# Fitting a minibinder to a greasy helix face and an acidic loop

This site posed a mixed chemical problem: exposed leucine, methionine and isoleucine side chains lay beside a cluster of carboxylates, so a binder had to cover hydrophobic surface without stranding charges. The target was a KEOPS complex component from a Candidatus Methanomethylophilaceae archaeon.

Target: MEHRVSVMGVRGDCPFDRAVEHITSLGGEVILLNPLYVYGENHVLSAVMHAERAFANGTNRSKTFLTETIMYIAGERQAGRALKKMRPGSDSEPRVMVLFDIDDPKLGDLGLERDDSVVEGTPEKAEAMGLDTCGLDVTYDELALELVAMLDIEKV

Starting binder, 67 residues: NIIEMIVKILIKLKKELKKAKENGDDEKFKKAKKRGKLFLKAHIYFLEFDDEDYMVAKMLEKIFKII

This is the structural model for those sequences.
């Protein structure tokens, strides 16, 4: 993985544009995500890996790395659908924050608190994401990696 | 470690394939085979950088495509 990536949950009132301006002023990049469609840290990290490969190989679907990453997290082949699915419901509800190339986001300056339970998988998230073991001995954490991977698989 | 998790999933799917064949469970066999094939195809790029991972990947590629 070429980027230094941090995945965390956040709580508190902070407008999206303020969070983006703050993180970019610190030299990093940020994605804010609806936690309902995030199933653990490895789900996000695998999406980053696939987006990095897509850009390295010139097979990216979107013009920006952040949007490509969101497409892999969402499992959506159209950028507009991915952005709509992953957009936080509000600027005051729990959100997943994905940080690139930054050590300390200084969340206190944004009125945010870290709460990594927001990132963790739940039965509600598994249902919303359509994760189905189909009777096989696999976990929902593992199926989230499959959801990411299937973005590039052509129908057979 | 994501790479380790990928290999673990593939090995689990191989075990499910073997179990389904032994039990005569055609539906589980088809599911495990399809998922293993597609999951390996999607991740083969990341397995090429370590000789051990690559040898495992090539063996699993044969297993998931056979039959």
């Amino acid at each position: 993985m070429e980027h230094r990536v941090s995945v965390m949950g956040v709580r508190g009132d902070c407008p999206f544009d303020r969070a983006v301006e703050h993180i970019t002023s610190l030299g990093g990049e940020v994605i804010l995500l609806n936690p309902l469609y995030v199933y653990g840290e490895n789900h996000v990290l695998s999406a980053v890996m696939h987006a990095e490969r897509a850009f390295a190989n010139g097979t990216n679907r979107s013009k920006t790395f952040l949007t490509e990453t969101i497409m892999y997290i969402a499992g959506e082949r159209q950028a507009g659908r991915a952005l709509k699915k992953m957009r936080p419901g509000s600027d005051s509800e729990p959100r997943v924050m994905v940080l690139f190339d930054i050590d300390d986001p200084k969340l206190g300056d944004l009125g945010l608190e870290r709460d990594d339970s927001v990132v963790e998988g739940t039965p509600e998230k598994a249902e919303a994401m359509g994760l189905d073991t189909c009777g096989l001995d696999v976990t929902y954490d593992e199926l989230a990696l499959e959801l990411v991977a299937m973005l590039d698989i052509e129908k057979v | 470690n994501i790479i380790e998790m990928i290999v673990k999933i593939l090995i689990k799917l191989k075990k499910e394939l073997k179990k389904a064949k032994e039990n005569g469970d055609d539906e589980k066999f088809k599911k495990a085979k399809k998922r293993g094939k597609l999951f390996l195809k999607a991740h083969i790029y990341f397995l090429e950088f370590d000789d051990e991972d690559y040898m495992v990947a090539k063996m699993l590629e044969k297993i998931f495509k056979i039959i």

All structures and effects on binding were predicted by computer, and none was measured. Each candidate was made from the running best and compared with it. Edited residues always belong to the binder, and the residues they touched to the target.

## The two binder helices

The first candidate had lysine in place of Arg35, glycine in place of Leu38 and tyrosine in place of His43. Arg35 had hydrogen-bonded to the backbone of Asp132 and Thr133 and formed a salt bridge with Glu146, Leu38 had packed against Met150 and Ile153, and His43 had hydrogen-bonded to His50. For predicted binding, the combination was highly detrimental. No reliable pose emerged, and no single edit could be blamed.

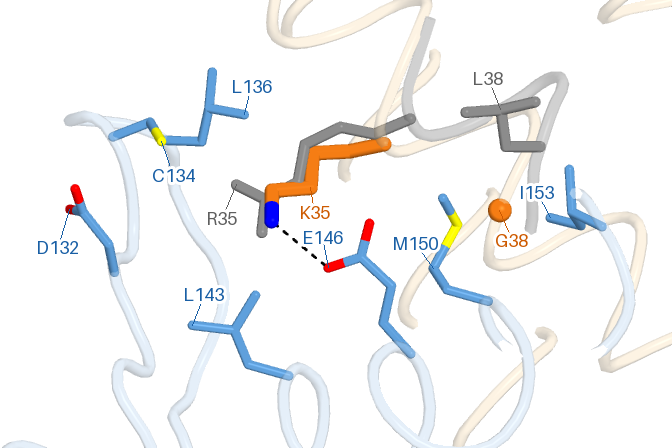
Lysine in place of Arg35 and glycine in place of Leu38 near target Asp132, Glu146, Met150 and Ile153, with old side chains gray, new ones orange and target residues blue. Dashes in these pictures mark polar contacts in a single prediction; a bond that most other predictions lack is treated as absent in the text.

Next came tyrosine in place of His43 alone, changing the partner of His50. This variant was seemingly a far weaker binder in the model, again without a dependable pose. The larger ring probably could not reproduce histidine's hydrogen-bond geometry.

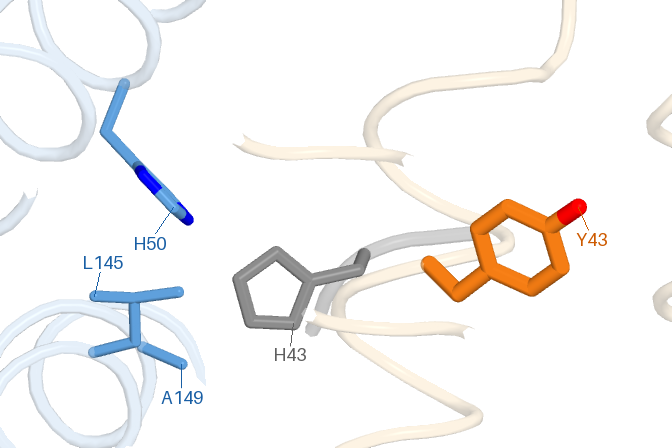
Tyrosine in place of His43, with target His50, Leu145 and Ala149.

On the first helix, a candidate combined alanine in place of Lys8, alanine in place of Ile9 and isoleucine in place of Leu13. Ile9 had rested on Glu142 and Leu145, while Lys8 only grazed Glu142, and Leu13 grazed Leu136 and Val138. The variant was predicted to bind much worse and could not be placed confidently. Lost bulk at position 9 was one plausible cause.

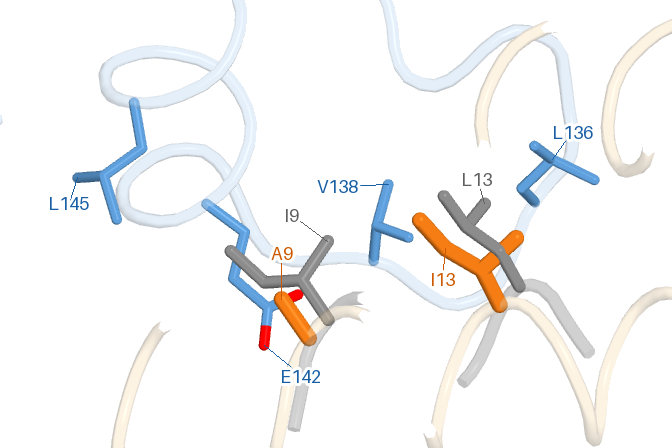
Alanine in place of Ile9 and isoleucine in place of Leu13, with target Leu136, Val138, Glu142 and Leu145.

## Around target Met49 and Arg53

Another candidate carried alanine in place of Ile2, asparagine in place of Lys12 and proline in place of Phe46. Ile2 had contacted Asn42, Leu45 and Met49, Lys12 had paired with Glu142, and Phe46 had covered Met49, His50 and Arg53. These edits made computed binding far worse, leaving the pose uncertain. Lost packing, lost charge and a helix-disrupting proline could each have contributed.

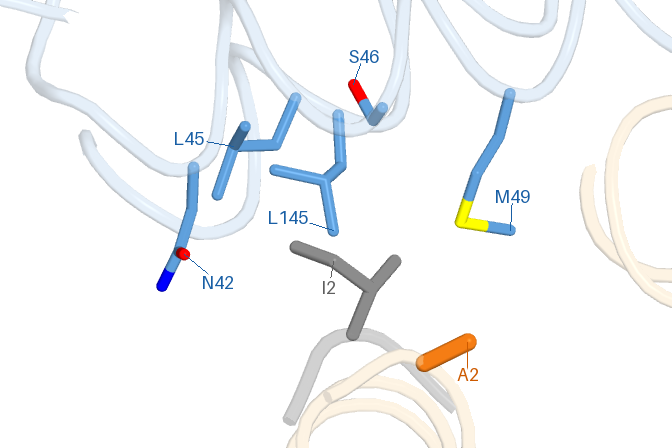
Alanine in place of Ile2, overlaid on the earlier pose, with target Asn42, Leu45 and Met49.

Lysine in place of Ile3, arginine in place of Lys8 and histidine in place of Tyr45 followed. The old residues had touched Met49, Glu142 (barely) and Arg53, respectively. With these edits, predicted binding weakened sharply, and no convincing complex formed. Putting a charge against Met49 may have been one cost.

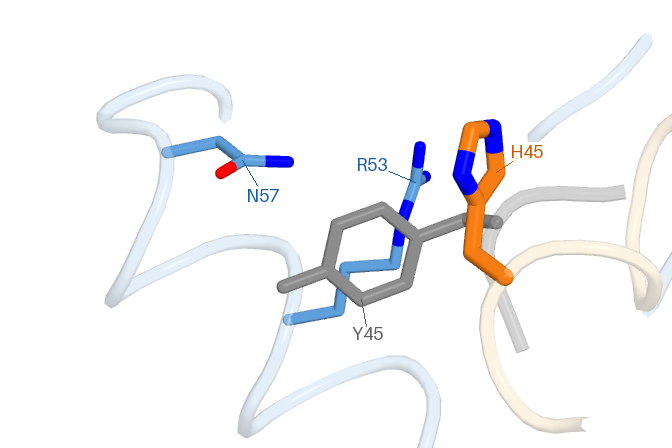
Histidine in place of Tyr45, with target Arg53 and Asn57.

Isoleucine in place of Phe46 changed only the ring lying across Met49, His50 and Arg53. The predicted consequence was greatly weakened binding, with no trustworthy pose. Hydrophobicity alone seemed insufficient, perhaps because a flat aromatic face suits histidine and arginine neighbours better than a branched chain does.

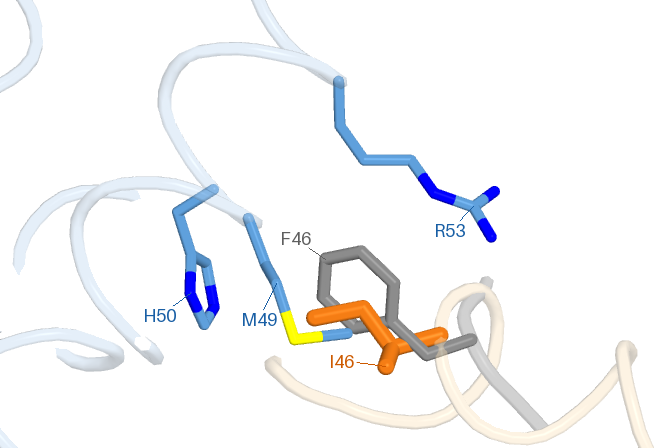
Isoleucine in place of Phe46, with target Met49, His50 and Arg53.

## Along the target helix bearing Leu145

Alanine in place of Met5 shortened a side chain that had reached Asn42, Asp141, Glu142 and Leu145. For modelled binding, this was very detrimental. The alanine merely brushed Asn42 and Leu145. Binder Ile2 also lost Leu145 and Lys41 lost Ile153, although Arg35 gained packing on Glu146. Methionine's length probably filled the space between the target helices.

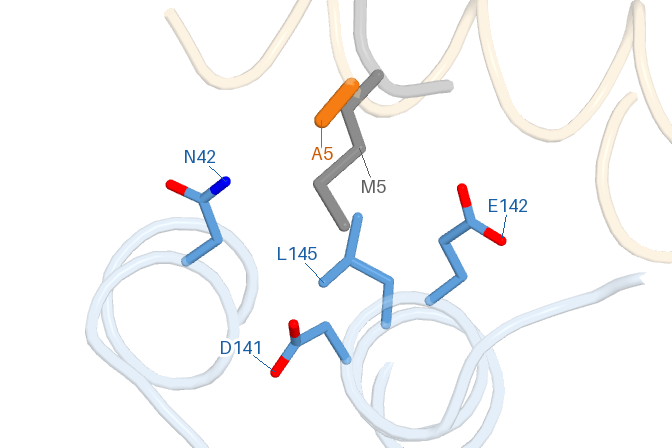
Alanine in place of Met5, with target Asn42, Asp141, Glu142 and Leu145.

The next candidate had valine in place of Ile2, leucine in place of Ala32 and glycine in place of Ala42. Ile2 had sat against Asn42, Leu45 and Met49, Ala32 had skimmed Leu136, and Ala42 had nestled against Ala149 and Ile153. The modelled variant looked like a much weaker binder, and its position was unresolved. Crowding from leucine or a helix loosened by glycine might explain that.

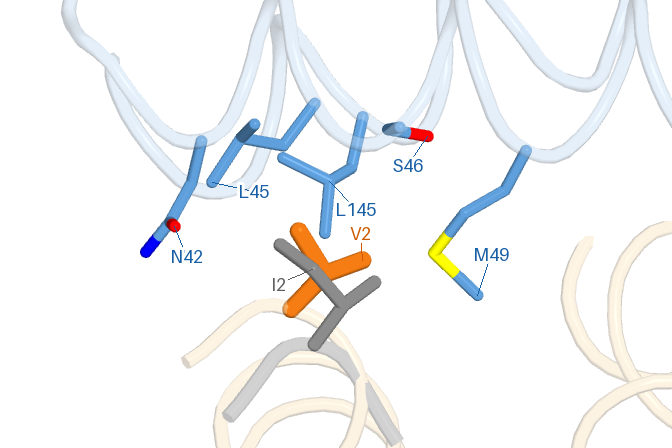
Valine in place of Ile2, with target Asn42, Leu45 and Met49.

Lysine in place of Arg35 returned, with valine in place of Lys41 and tryptophan in place of Tyr45. Besides Arg35's links to the loop backbone and Glu146, this affected contacts with Ile153 and Arg53, respectively. The variant was predicted to bind far worse and lacked a credible pose. Lysine cannot match arginine's spread of hydrogen-bond donors, but that edit was never isolated.

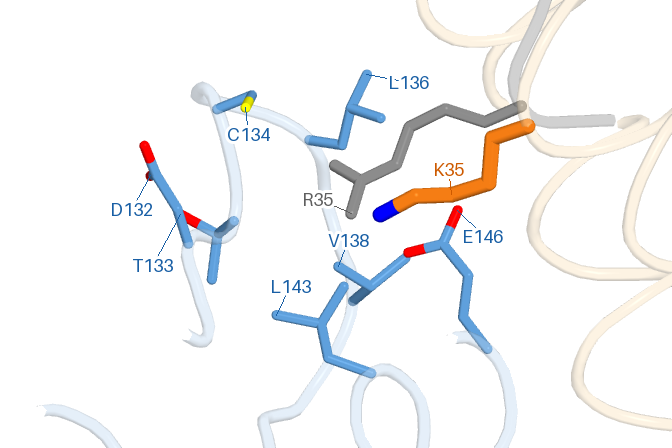
Lysine in place of Arg35, with target Asp132, Thr133 and Glu146.

Tryptophan in place of Phe39 enlarged a ring that had packed against Leu145 and Glu146. The edit made predicted binding worse. Tryptophan kept those contacts and hydrogen-bonded to Glu146, which binder Arg35 now also packed against. The contacts did not explain the decline, though the ring may have been too bulky.

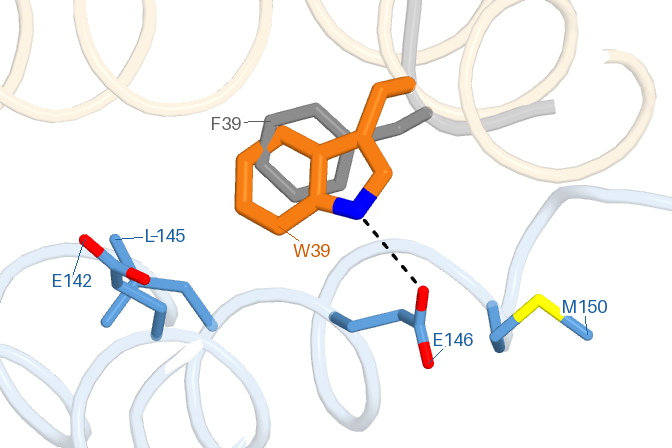
Tryptophan in place of Phe39, with target Glu142, Leu145 and Glu146.

Methionine in place of Phe39 put a flexible chain where the ring had met Leu145 and Glu146. With it, predicted binding improved, and this became the running best. Methionine kept the same partners, while binder Ala32, Arg35 and Leu38 gained packing on Leu136, Glu146 and Ala149, respectively. A slimmer residue seemingly let the helix settle closer, consistent with the tryptophan result.

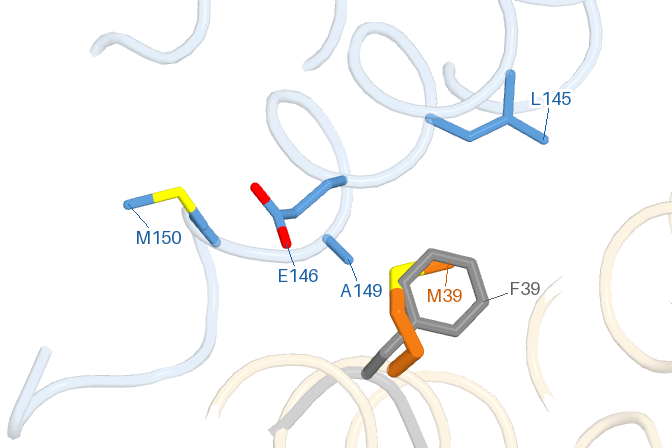
Methionine in place of Phe39, with target Leu145, Glu146 and Ala149.

## The ends of the site and the acidic loop

On the Met39 background came phenylalanine in place of Ile2, glutamine in place of Tyr45 and valine in place of Phe46. Ile2 had touched Asn42, Leu45, Ser46 and Met49, both rings had met Arg53, and Phe46 had also covered Met49 and His50. The computed consequence was severely weakened binding, with no settled pose. This fitted the earlier sensitivity of position 46 without isolating it.

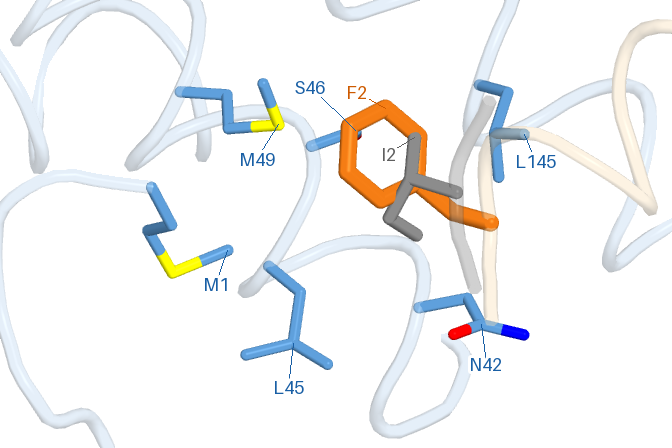
Phenylalanine in place of Ile2, with target Asn42, Leu45, Ser46 and Met49.

Tyrosine in place of Lys12 replaced a residue that had formed a salt bridge with Glu142 and hydrogen-bonded to the backbone of Asp137. For predicted binding, it was strongly detrimental, and the pose became unreliable. This acidic patch probably needed the positive charge.

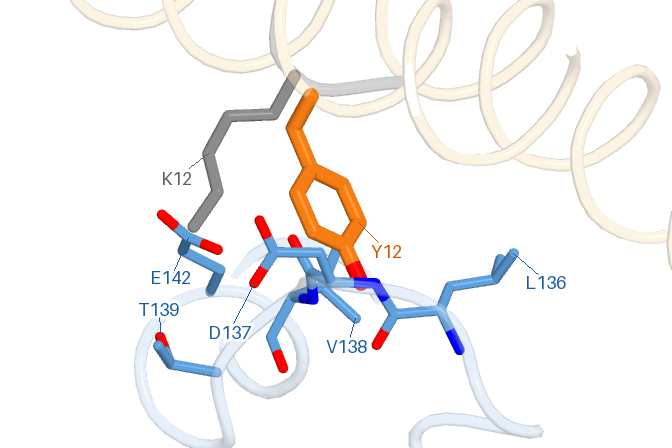
Tyrosine in place of Lys12, overlaid on the earlier pose, with target Asp137, Val138 and Glu142.

Valine in place of Ile2, now alone, trimmed the residue against Asn42, Leu45, Ser46 and Met49. In the model, it appeared a weaker binder. Valine kept those partners, while binder Ile9 gained Leu145 and Leu38 lost Ala149. The shorter chain perhaps packed less snugly.

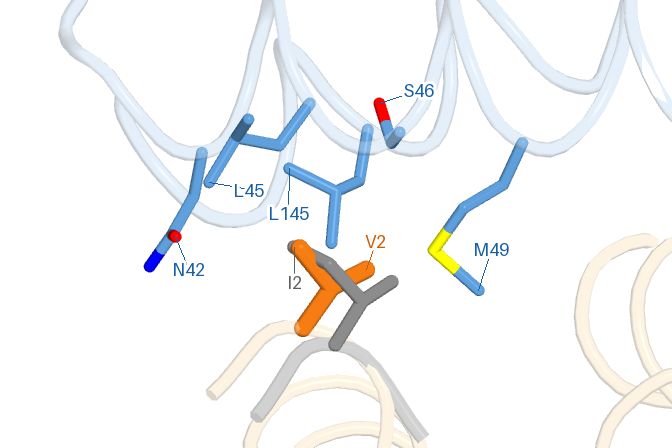
Valine in place of Ile2, with target Asn42, Leu45, Ser46 and Met49.

Phenylalanine in place of Leu38 brought a ring to the contact with Ala149, Met150 and Ile153. The variant was expected to bind much worse. The ring retained Met150 and Ile153 but lost Ala149, suggesting that it could not tuck in as closely.

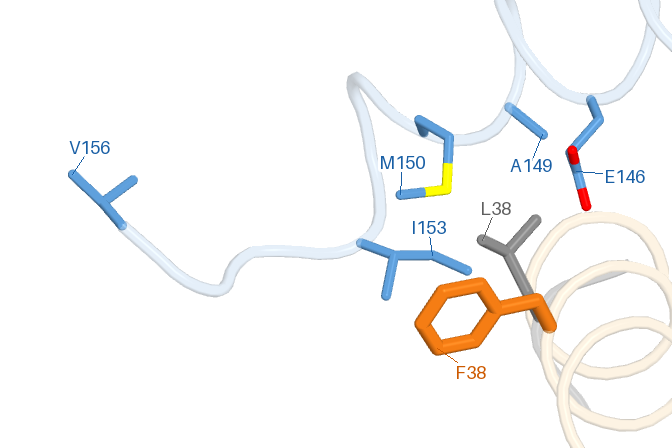
Phenylalanine in place of Leu38, with target Ala149, Met150 and Ile153.

Another candidate joined glutamate in place of Lys12, glutamate in place of Lys31 and asparagine in place of Ala32. Lys12 had engaged Asp137 and Glu142, Lys31 had touched Cys134, and Ala32 had touched Leu136. The edits made predicted binding far worse, with no clear pose. Repulsion between the new carboxylates and the acidic target was a likely contributor.

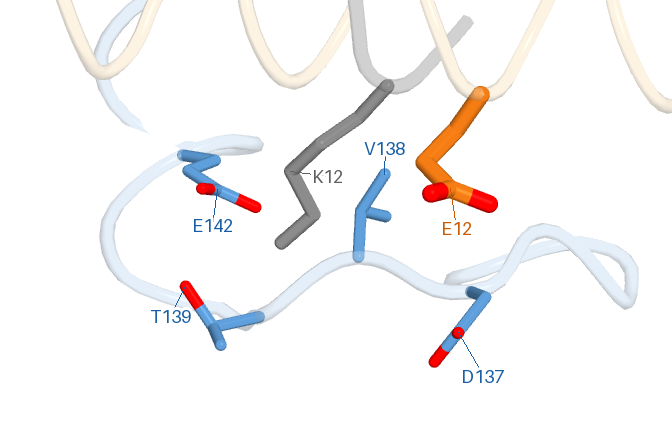
Glutamate in place of Lys12, with target Asp137, Val138 and Glu142.

Valine in place of Ile2 was then combined with tyrosine in place of Ile9 and isoleucine in place of Leu38. Ile2 had contacted Asn42, Leu45, Ser46 and Met49, Ile9 had touched Glu142, and Leu38 had met Ala149, Met150 and Ile153. With these edits, computed binding improved, giving a new running best. Val2 and Ile38 kept their predecessors' partners, while Tyr9 packed against Val138 and Glu142 and hydrogen-bonded to Glu146. Binder Lys12, Glu16 and Lys31 also gained loop contacts. Since valine alone had been unfavorable, the gain probably came from Tyr9, Ile38 or the combination.

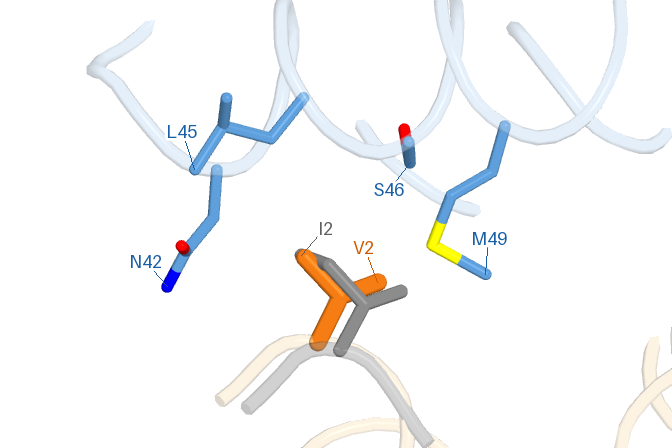
Valine in place of Ile2, with target Asn42, Leu45, Ser46 and Met49.

## The whole interface

That candidate, carrying Val2, Tyr9, Ile38 and Met39, was the best overall. It had a confidently modelled interface and was predicted to bind far better than the start.

Final binder: NVIEMIVKYLIKLKKELKKAKENGDDEKFKKAKKRGKIMLKAHIYFLEFDDEDYMVAKMLEKIFKII

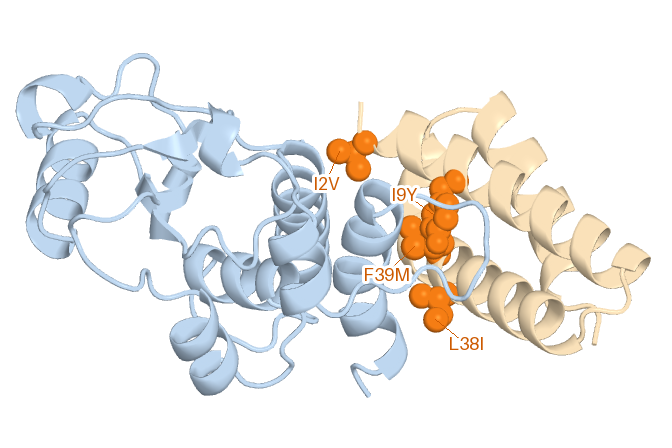
The final complex, with the target pale blue, the binder pale orange and side chains differing from the start as orange spheres.

On the target's helices, the predictions favored a long Met5 and a flexible Met39 against Leu145, a branched aliphatic residue at binder position 38 against Ala149, Met150 and Ile153, His43 bonded to His50, and an aromatic Phe46 over Met49 and Arg53. On the acidic side, they favored a positive Lys12 beside Glu142. Binder Arg35 and Tyr9 both engaged Glu146, although neither was tested alone.

The predictions argued against extra bulk at binder positions 38, 39 and 43, shortening position 5, trimming position 2 by itself, and giving up the ring at 46 or the positive charge at 12.